# Fitting a nanobody to an ArnR1-like winged helix-turn-helix protein

How does a nanobody grip a largely helical surface where oily side chains lie among charged ones? It has to cover the hydrocarbon without stranding polar groups away from water. That is the problem posed by this ArnR1-like winged helix-turn-helix domain-containing protein from Thermoproteota.

Target: MTRRKYRSQAGIILDILEALEREGPLPATRLMYHANLPYNRLKETLARMLEEGLVEETGEKRYAITQRGREALRVLRESRRILESLGYRL

Starting nanobody: QVQLVESGGGLVQAGGSLRLSCAASGFSFGPLLMAWYRQAPGKEREWVAAIFVFIDMTKYADSVKGRFTISRDNAKNTVYLQMNSLKPEDTAVYYCYVRLDTSYWGQGTQVTVSA

The two are predicted to dock like this:
């Protein structure tokens, strides 16, 4: 779909991490809402984030941001600011 | 202690190619971001290319897009910059950049592209 701006995988992960930082642990259904993604796309993204240690599963099928996830969020925010100041998009 | 060792710079004719390497060591967990910057004489240091390791994404400055390729070897914690179709305007000192908990910079390697 080309009616809206394409969001990179970095932008998707940024949105998920921001939701978790703001809201605390969330189930996948809530992350679908915050990330505006179909379940299969969210599941794939979460699997990568788990593998990279950005999030962890808690009891009751929730996902929580880890300390490495908070560092990644900081890197993504900083990178977005720098790239946009140079005319690029994250 | 974190160490970055750059190599692969040199003198090359316009239209030629070079491959820069940056070996990173001295850390217990993988970097979040690896990048190349460059600084030409009399100019400010500018971003060239980056790889966001934790999301497997690359980004390039418009001036090098299509000519330069950033890549990494996970097993060696090494980042590369393949530079093709070099132009005199690419002449600069190239710096490796690694983001872990904080930012680390290499010493730089000179790339000179003659007309």
């Amino acid at each position: 779909m080309t009616r809206r701006k394409y969001r990179s995988q970095a932008g998707i992960i940024l949105d998920i991490l921001e939701a978790l930082e703001r809201e605390g642990p969330l189930p996948a259904t809530r992350l679908m809402y915050h990330a505006n993604l179909p379940y299969n796309r969210l599941k794939e993204t979460l699997a990568r984030m788990l593998e990279e240690g950005l999030v962890e599963e808690t009891g009751e099928k929730r996902y929580a941001i880890t300390q490495r996830g908070r560092e990644a969020l900081r890197v993504l925010r900083e990178s977005r600011r720098i790239l946009e100041s140079l005319g690029y998009r994250l | 202690q974190v160490q970055l060792v750059e190599s692969g710079g040199g003198l090359v004719q316009a239209g030629g190619s070079l491959r820069l390497s940056c070996a990173a060591s001295g850390f217990s967990f993988g970097p979040l971001l690896m990048a190349w910057y460059r600084q030409a004489p009399g100019k400010e240091r500018e971003w060239v290319a980056a790889i966001f390791v934790f999301i497997d994404m690359t980004k390039y400055a418009d001036s090098v897009k299509g000519r330069f390729t950033i890549s990494r070897d996970n097993a060696k914690n090494t980042v590369y910059l393949q530079m093709n179709s070099l132009k005199p305007e690419d002449t600069a000192v190239y710096y490796c950049y690694v983001r872990l908990d904080t930012s680390y910079w290499g010493q730089g390697t000179q790339v000179t592209v003659s007309a």

All structures and binding outcomes here come from computer prediction, with nothing measured at the bench. Residues are numbered sequentially along each chain, not by an antibody scheme. Every change is to the binder, and each mutant is compared with the parent, the best design so far.

## G30L/F52L

The binder's G30, in CDR1, hydrogen-bonds through its backbone to target R68, while F52, in CDR2, rests against target S79 and L90. What is the predicted effect of making both leucine?

Result: None. The parent stays.

The binder shifts position. L30 lies against R68, L52 moves to target L83 and Y88, and framework W47 loses both of those partners. One set of contacts seems to be traded for another of similar worth.

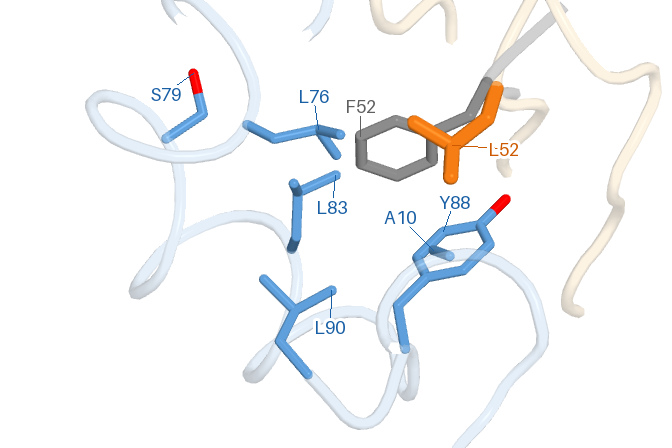
F52L near target S79, L83, Y88 and L90, with the old side chain gray, the new one orange and target residues blue. Each close-up shows one of several predicted models, with close polar atoms joined by dashes; the discussion ignores those that don't recur across predictions.

## R99T

In CDR3, R99 touches target V75 and forms a salt bridge with E78. Is R99T bad news for predicted binding?

Result: No, it is neutral news, and R99 is kept.

Threonine still meets V75, and the backbone of binder D101 gains a hydrogen bond to target R74. The lost salt bridge is apparently either modest in value or compensated.

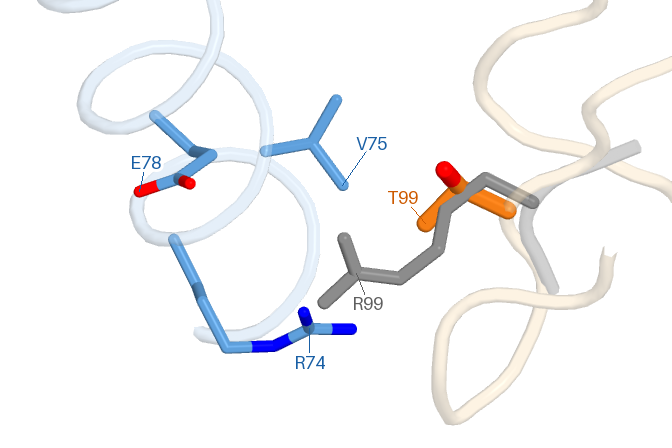
R99T beside target R74, V75 and E78.

## L32D/R99V

CDR1's L32 sits against target E71, A72 and V75, and R99 reaches V75 and E78. Good or bad for predicted binding: L32D/R99V?

Result: Bad.

No reliable pose emerges. Since position 99 tolerates threonine, suspicion falls on the aspartate, which would put a negative charge against hydrocarbon and near E71.

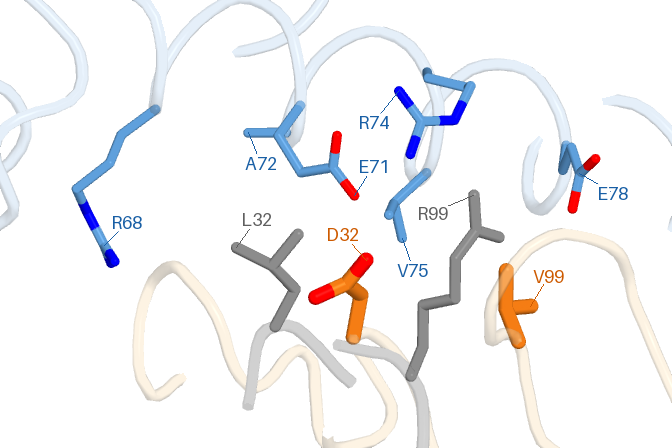
L32D/R99V with target E71, A72, V75 and E78.

## G30R/D101P

G30 offers target R68 only its backbone, and CDR3's D101 grazes target E71. What verdict describes the predicted consequence of G30R/D101P?

Result: Improvement. This mutant becomes the parent.

R30 keeps the backbone bond and adds a salt bridge to target E52, despite lying near the positive R68. P101 settles against E71. The new charge pair and the removal of an acid near E71 could each help.

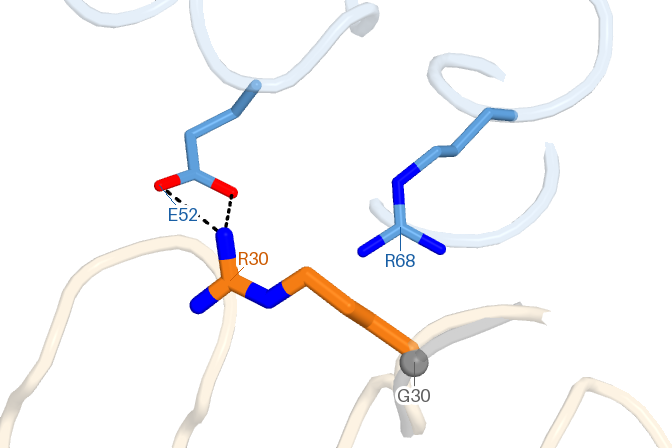
G30R between target E52 and R68.

## P31I/F54Y

P31 in CDR1 only brushes target R68, while F54 in CDR2 nestles against target L54, A72 and L76. Does P31I/F54Y spell trouble?

Result: Yes, predicted binding suffers.

I31 finds no lasting partner, Y54 loses target L54, and binder R30 gives up its bonds to E52 and R68. Proline may have been holding the loop in shape, or the added hydroxyl may fit this oily patch poorly.

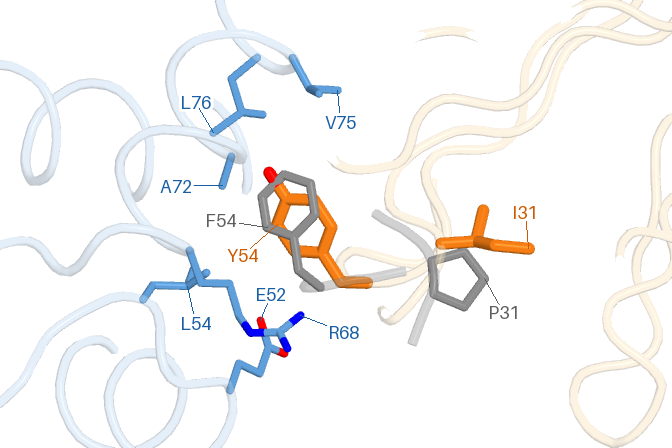
P31I/F54Y with target E52, L54, R68, A72 and L76.

## R30Y/F52Y

R30 bonds to target E52 and R68, and in this parent F52 contacts target V75, L76, S79 and L90. Is tyrosine at both positions expected to be good or bad for binding?

Result: Very bad.

The complex has no dependable pose. Y30 cannot form the salt bridge with E52, a plausible cost, though this mutant does not separate the two changes.

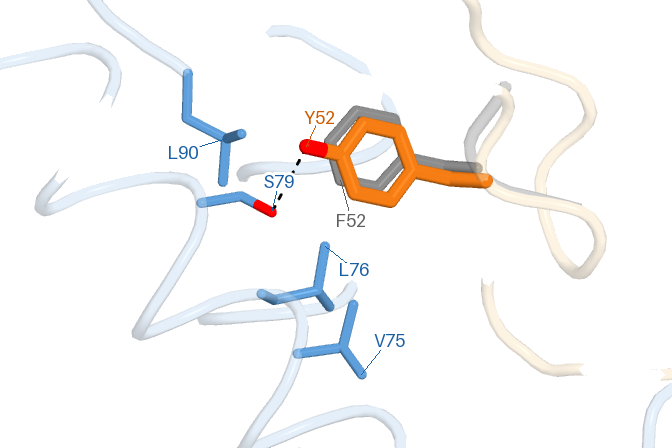
F52Y among target V75, L76, S79 and L90.

## F52Y/M57E

F52 lies on the target's V75, L76, S79 and L90, and M57, also in CDR2, touches target A10. What does F52Y/M57E do to modelled binding?

Result: Improvement. Both changes are carried forward.

Y52 stays against L76 and S79 and hydrogen-bonds to the serine. E57 meets target S8 and Q9 and bonds to the backbone of Q9 and A10, where a helix begins. Exposed amide groups at a helix start suit a carboxylate, although the credit cannot be divided here. Tyrosine at 52 is evidently acceptable, which points to R30Y in the previous mutant.

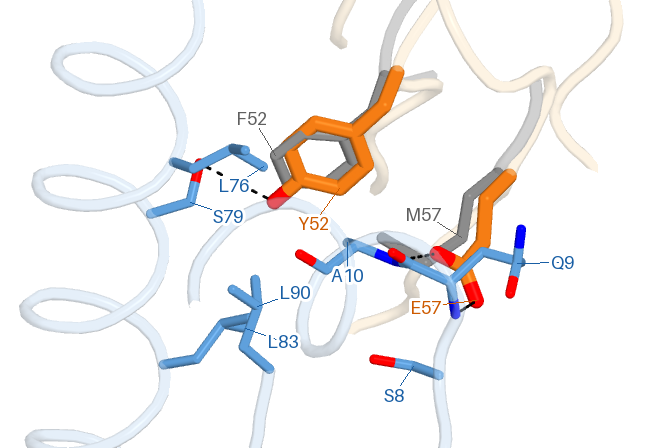
F52Y/M57E with target S8, Q9, A10, L76 and S79.

## L32D/K59L

L32 covers target R68, E71, A72 and V75. CDR2's K59 leans on target L90 and hydrogen-bonds to its backbone. Is L32D/K59L bad news?

Result: Yes, predicted binding falls sharply.

No convincing pose is found. Both mutants carrying D32 behave this way, suggesting that the patch needs a nonpolar partner, though losing the lysine's hydrogen bond may add to the damage.

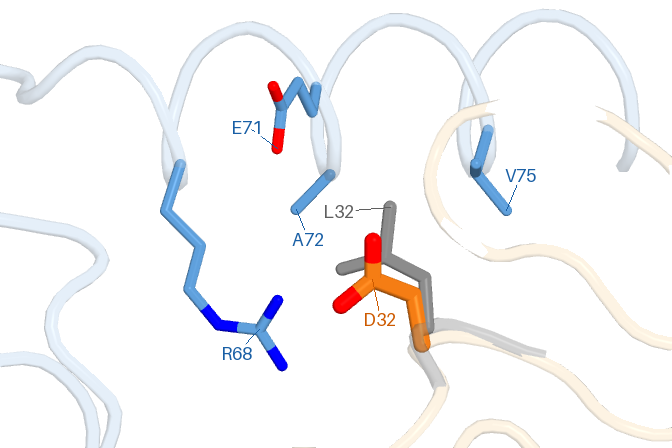
L32D laid onto the parent's pose, by target R68, E71, A72 and V75.

## Y52V

Y52 rests on target L76 and S79, with a hydrogen bond to S79. Good or bad for computed binding: Y52V?

Result: Bad, by a wide margin.

This change alone leaves the binder without a trustworthy pose. Valine is short and branches next to the backbone, so it probably cannot fill the space that the ring occupies.

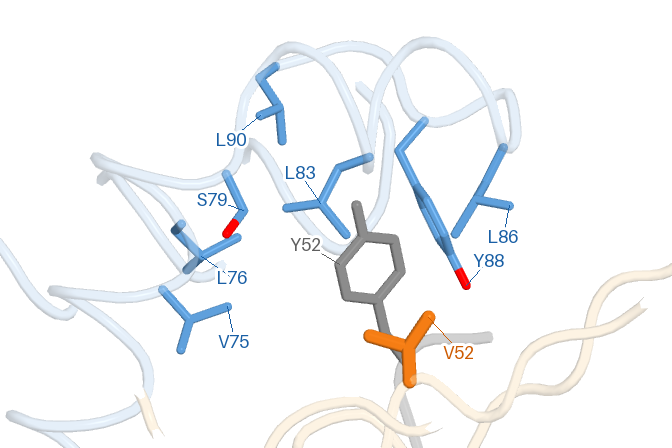
Y52V facing target V75, L76, S79 and L83.

## L100S

L100, in CDR3, has no steady contact with the target. Which word sums up the predicted effect of L100S?

Result: Improvement, and a large one. This is the new parent.

S100 has no steady contact either. In CDR1, however, F29 now lies against target R68 and E71, and R30 adds a hydrogen bond to the backbone of target E52. The effect looks indirect: a smaller, polar residue may let the loops settle differently.

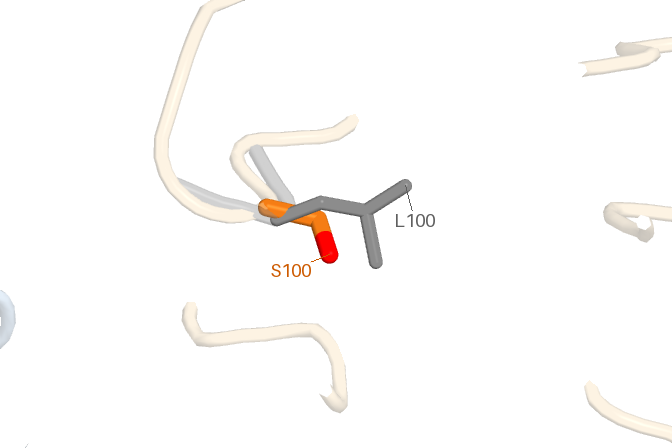
L100S, with no target residue close enough to be drawn.

## L33S/I55V

CDR1's L33 only skims target V75, while CDR2's I55 fits against target Q9, A10 and I13. Should L33S/I55V worry us?

Result: Yes, predicted binding drops steeply.

S33 still only skims V75, and V55 loses A10. Binder F29 and R30 also loosen their hold on target R68, and R30 loses its bond to the E52 backbone. L33 may support CDR1 from within, but neither change is tested alone.

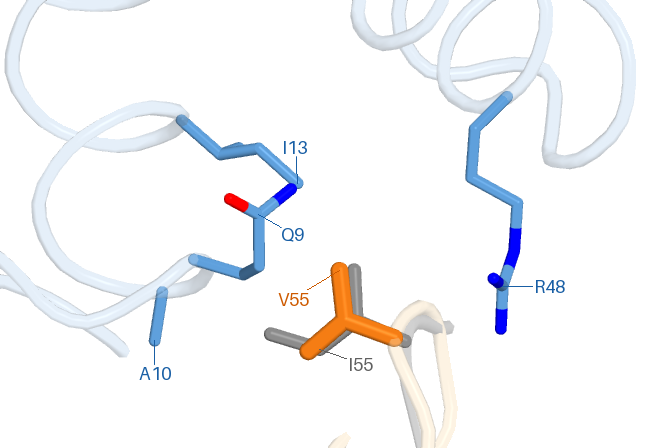
I55V near target Q9, A10 and I13.

## R30S/Y52I

R30 engages target E52 and R68, and Y52 engages target L76 and S79. Is the forecast for R30S/Y52I good or bad?

Result: Very bad for predicted binding.

S30 retains only the backbone bond to R68, and I52 scarcely reaches target A10 and L76. Binder F54 also loses target I13 and R48. Both positions are weakened together, and isoleucine branches just as the poorly tolerated valine does.

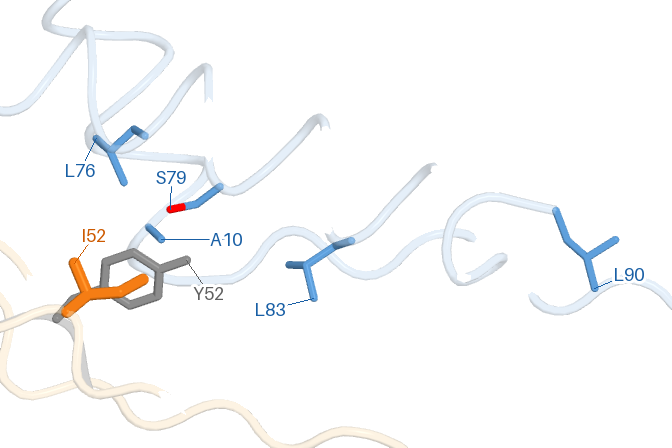
Y52I with target A10, L76 and S79.

## P31Y

In the current parent, the backbone of P31 hydrogen-bonds to target R68. How does predicted binding respond to P31Y?

Result: Decline.

Y31 hardly touches R68, binder F29 and L32 both lose that residue, and F29 also leaves target E71. Together with the P31I mutant, this suggests that proline's rigid ring positions its neighbors.

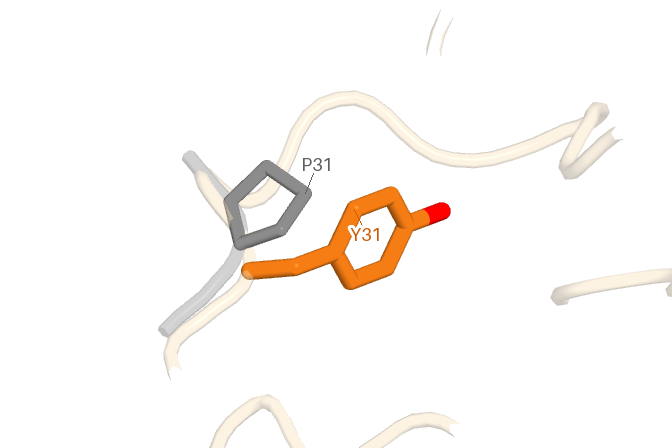
P31Y, with no target residue near enough to show.

## L33Q/R99F

L33 is in faint contact with target V75, while R99 touches V75 and pairs with E78. Is L33Q/R99F unwelcome news?

Result: Yes, modelled binding is much weaker.

Both new residues contact V75, but the salt bridge is gone, binder F29 leaves target R68 and E71, and R30 loses its bond to the E52 backbone. CDR1 loosens in both mutants with a polar residue at 33, hinting at a structural role for leucine. The bulky F99 may also contribute.

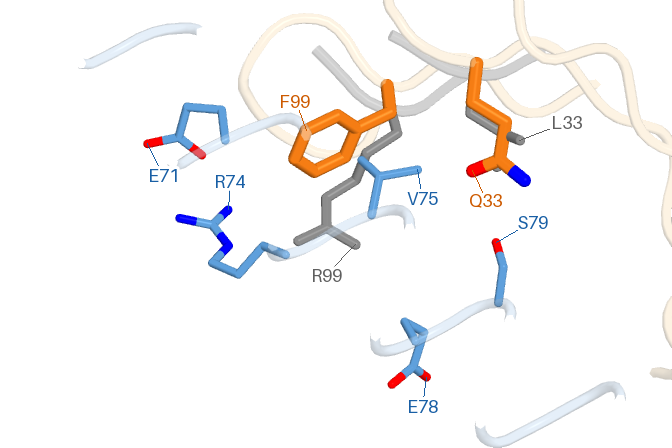
L33Q/R99F with target E71, V75 and E78.

## R30E/F54R

R30 pairs with target E52. F54 is surrounded by target I13, E52, L54, A72 and L76, and its backbone bonds to target R48. Good or bad for predicted binding: R30E/F54R?

Result: Severely bad.

No credible pose remains. E30 would face a like charge in E52, and R54 would bring a charge into a mostly oily pocket. Either could account for the loss.

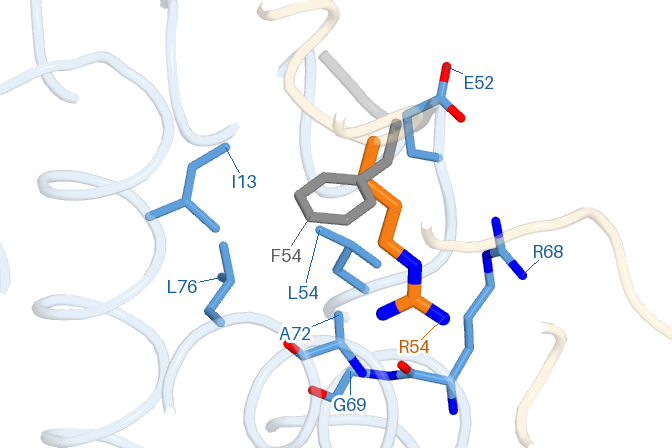
F54R laid onto the parent's pose, among target I13, E52, L54, A72 and L76.

## I55T

I55 lies against target Q9, A10 and I13. What is the prediction for the effect of I55T on binding?

Result: None. The parent is kept.

T55 touches only Q9, and binder E57 loses its hydrogen bond to target S8. The contacts with A10 and I13 appear to be dispensable.

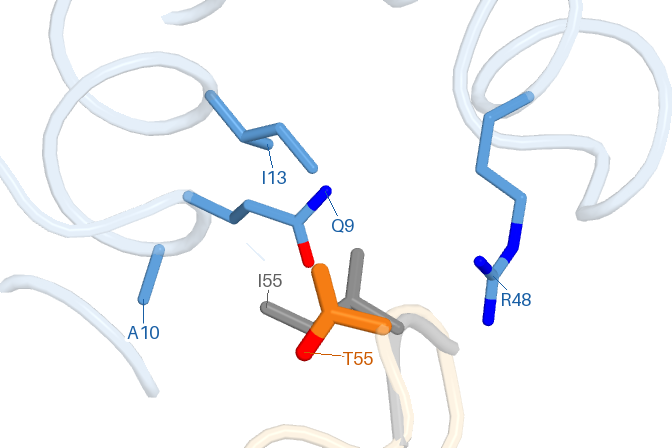
I55T beside target Q9, A10 and I13.

## F29P/I55V

F29 rests on target R68 and E71, and I55 on target Q9, A10 and I13. Is F29P/I55V bad news for expected binding?

Result: No, it is neutral, and neither change is adopted.

P29 keeps R68, and V55 keeps Q9 and I13. CDR1 loses some hydrogen bonds, while binder Y52 gains target L90 and K59 bonds to the backbone of target R89, perhaps in compensation. Valine's acceptance here makes L33S the likelier cause of the L33S/I55V decline.

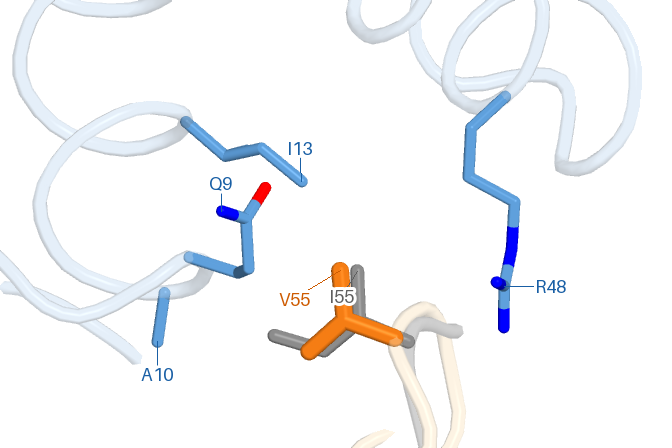
I55V against target Q9, A10 and I13.

## Y52F/D56N

Y52 hydrogen-bonds to target S79 and touches L76, while CDR2's D56 forms a salt bridge with target R48. Good or bad for predicted binding: Y52F/D56N?

Result: Neither good nor bad. The parent stands.

F52 contacts target A10, L76, S79 and L90, and N56 has no stable partner. Broader nonpolar contact may offset the lost polar bonds, suggesting that the ring at 52 matters more than its hydroxyl.

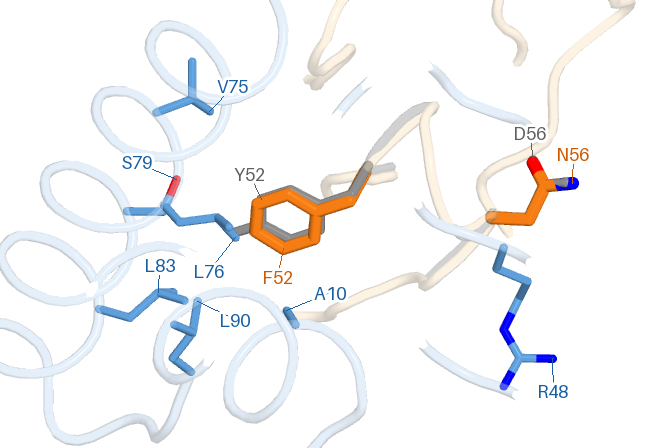
Y52F/D56N with target A10, R48, L76, S79 and L90.

## What does this target want from a binder?

The best design carries G30R/F52Y/M57E/L100S/D101P. Its predicted binding is far better than the starting nanobody's, and its interface is modelled with confidence.

Final nanobody: QVQLVESGGGLVQAGGSLRLSCAASGFSFRPLLMAWYRQAPGKEREWVAAIYVFIDETKYADSVKGRFTISRDNAKNTVYLQMNSLKPEDTAVYYCYVRSPTSYWGQGTQVTVSA

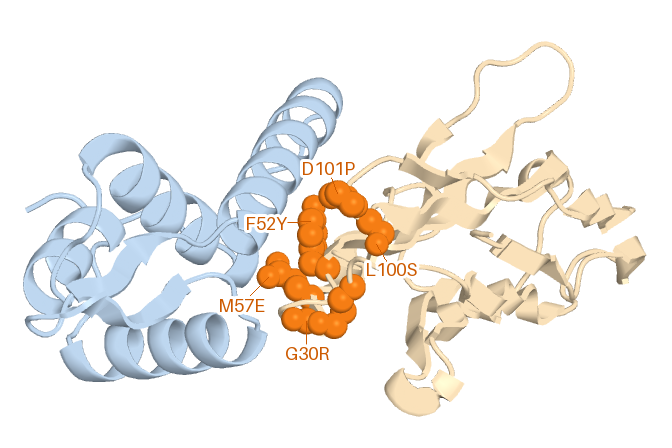
The final complex, with the target pale blue, the binder pale orange and side chains that differ from the start as orange spheres.

The predictions favor a nonpolar center: leucine at binder position 32 against target A72 and V75, tyrosine or phenylalanine at 52 against target L76 and S79, and phenylalanine at 54 among target I13, L54, A72 and L76. Framework W47 covers target L83 and Y88 but is never varied.

Around that center they favor matched polar groups, with arginine at 30 facing target E52 and glutamate at 57 capping the helix at target Q9 and A10. Each arrives with a second change, so its own share is inferred. Binder P31, S100 and probably L33 seem to matter through loop shape, and P101 replaces an acid near target E71. Positions 29, 55, 56 and 99 accept at least some substitutions.

The predictions argue against valine or isoleucine at 52 and against replacing P31. Less certainly, since these changes come in pairs, they also disfavor a charge at 32 or 54, a polar residue at 33, and giving up R30.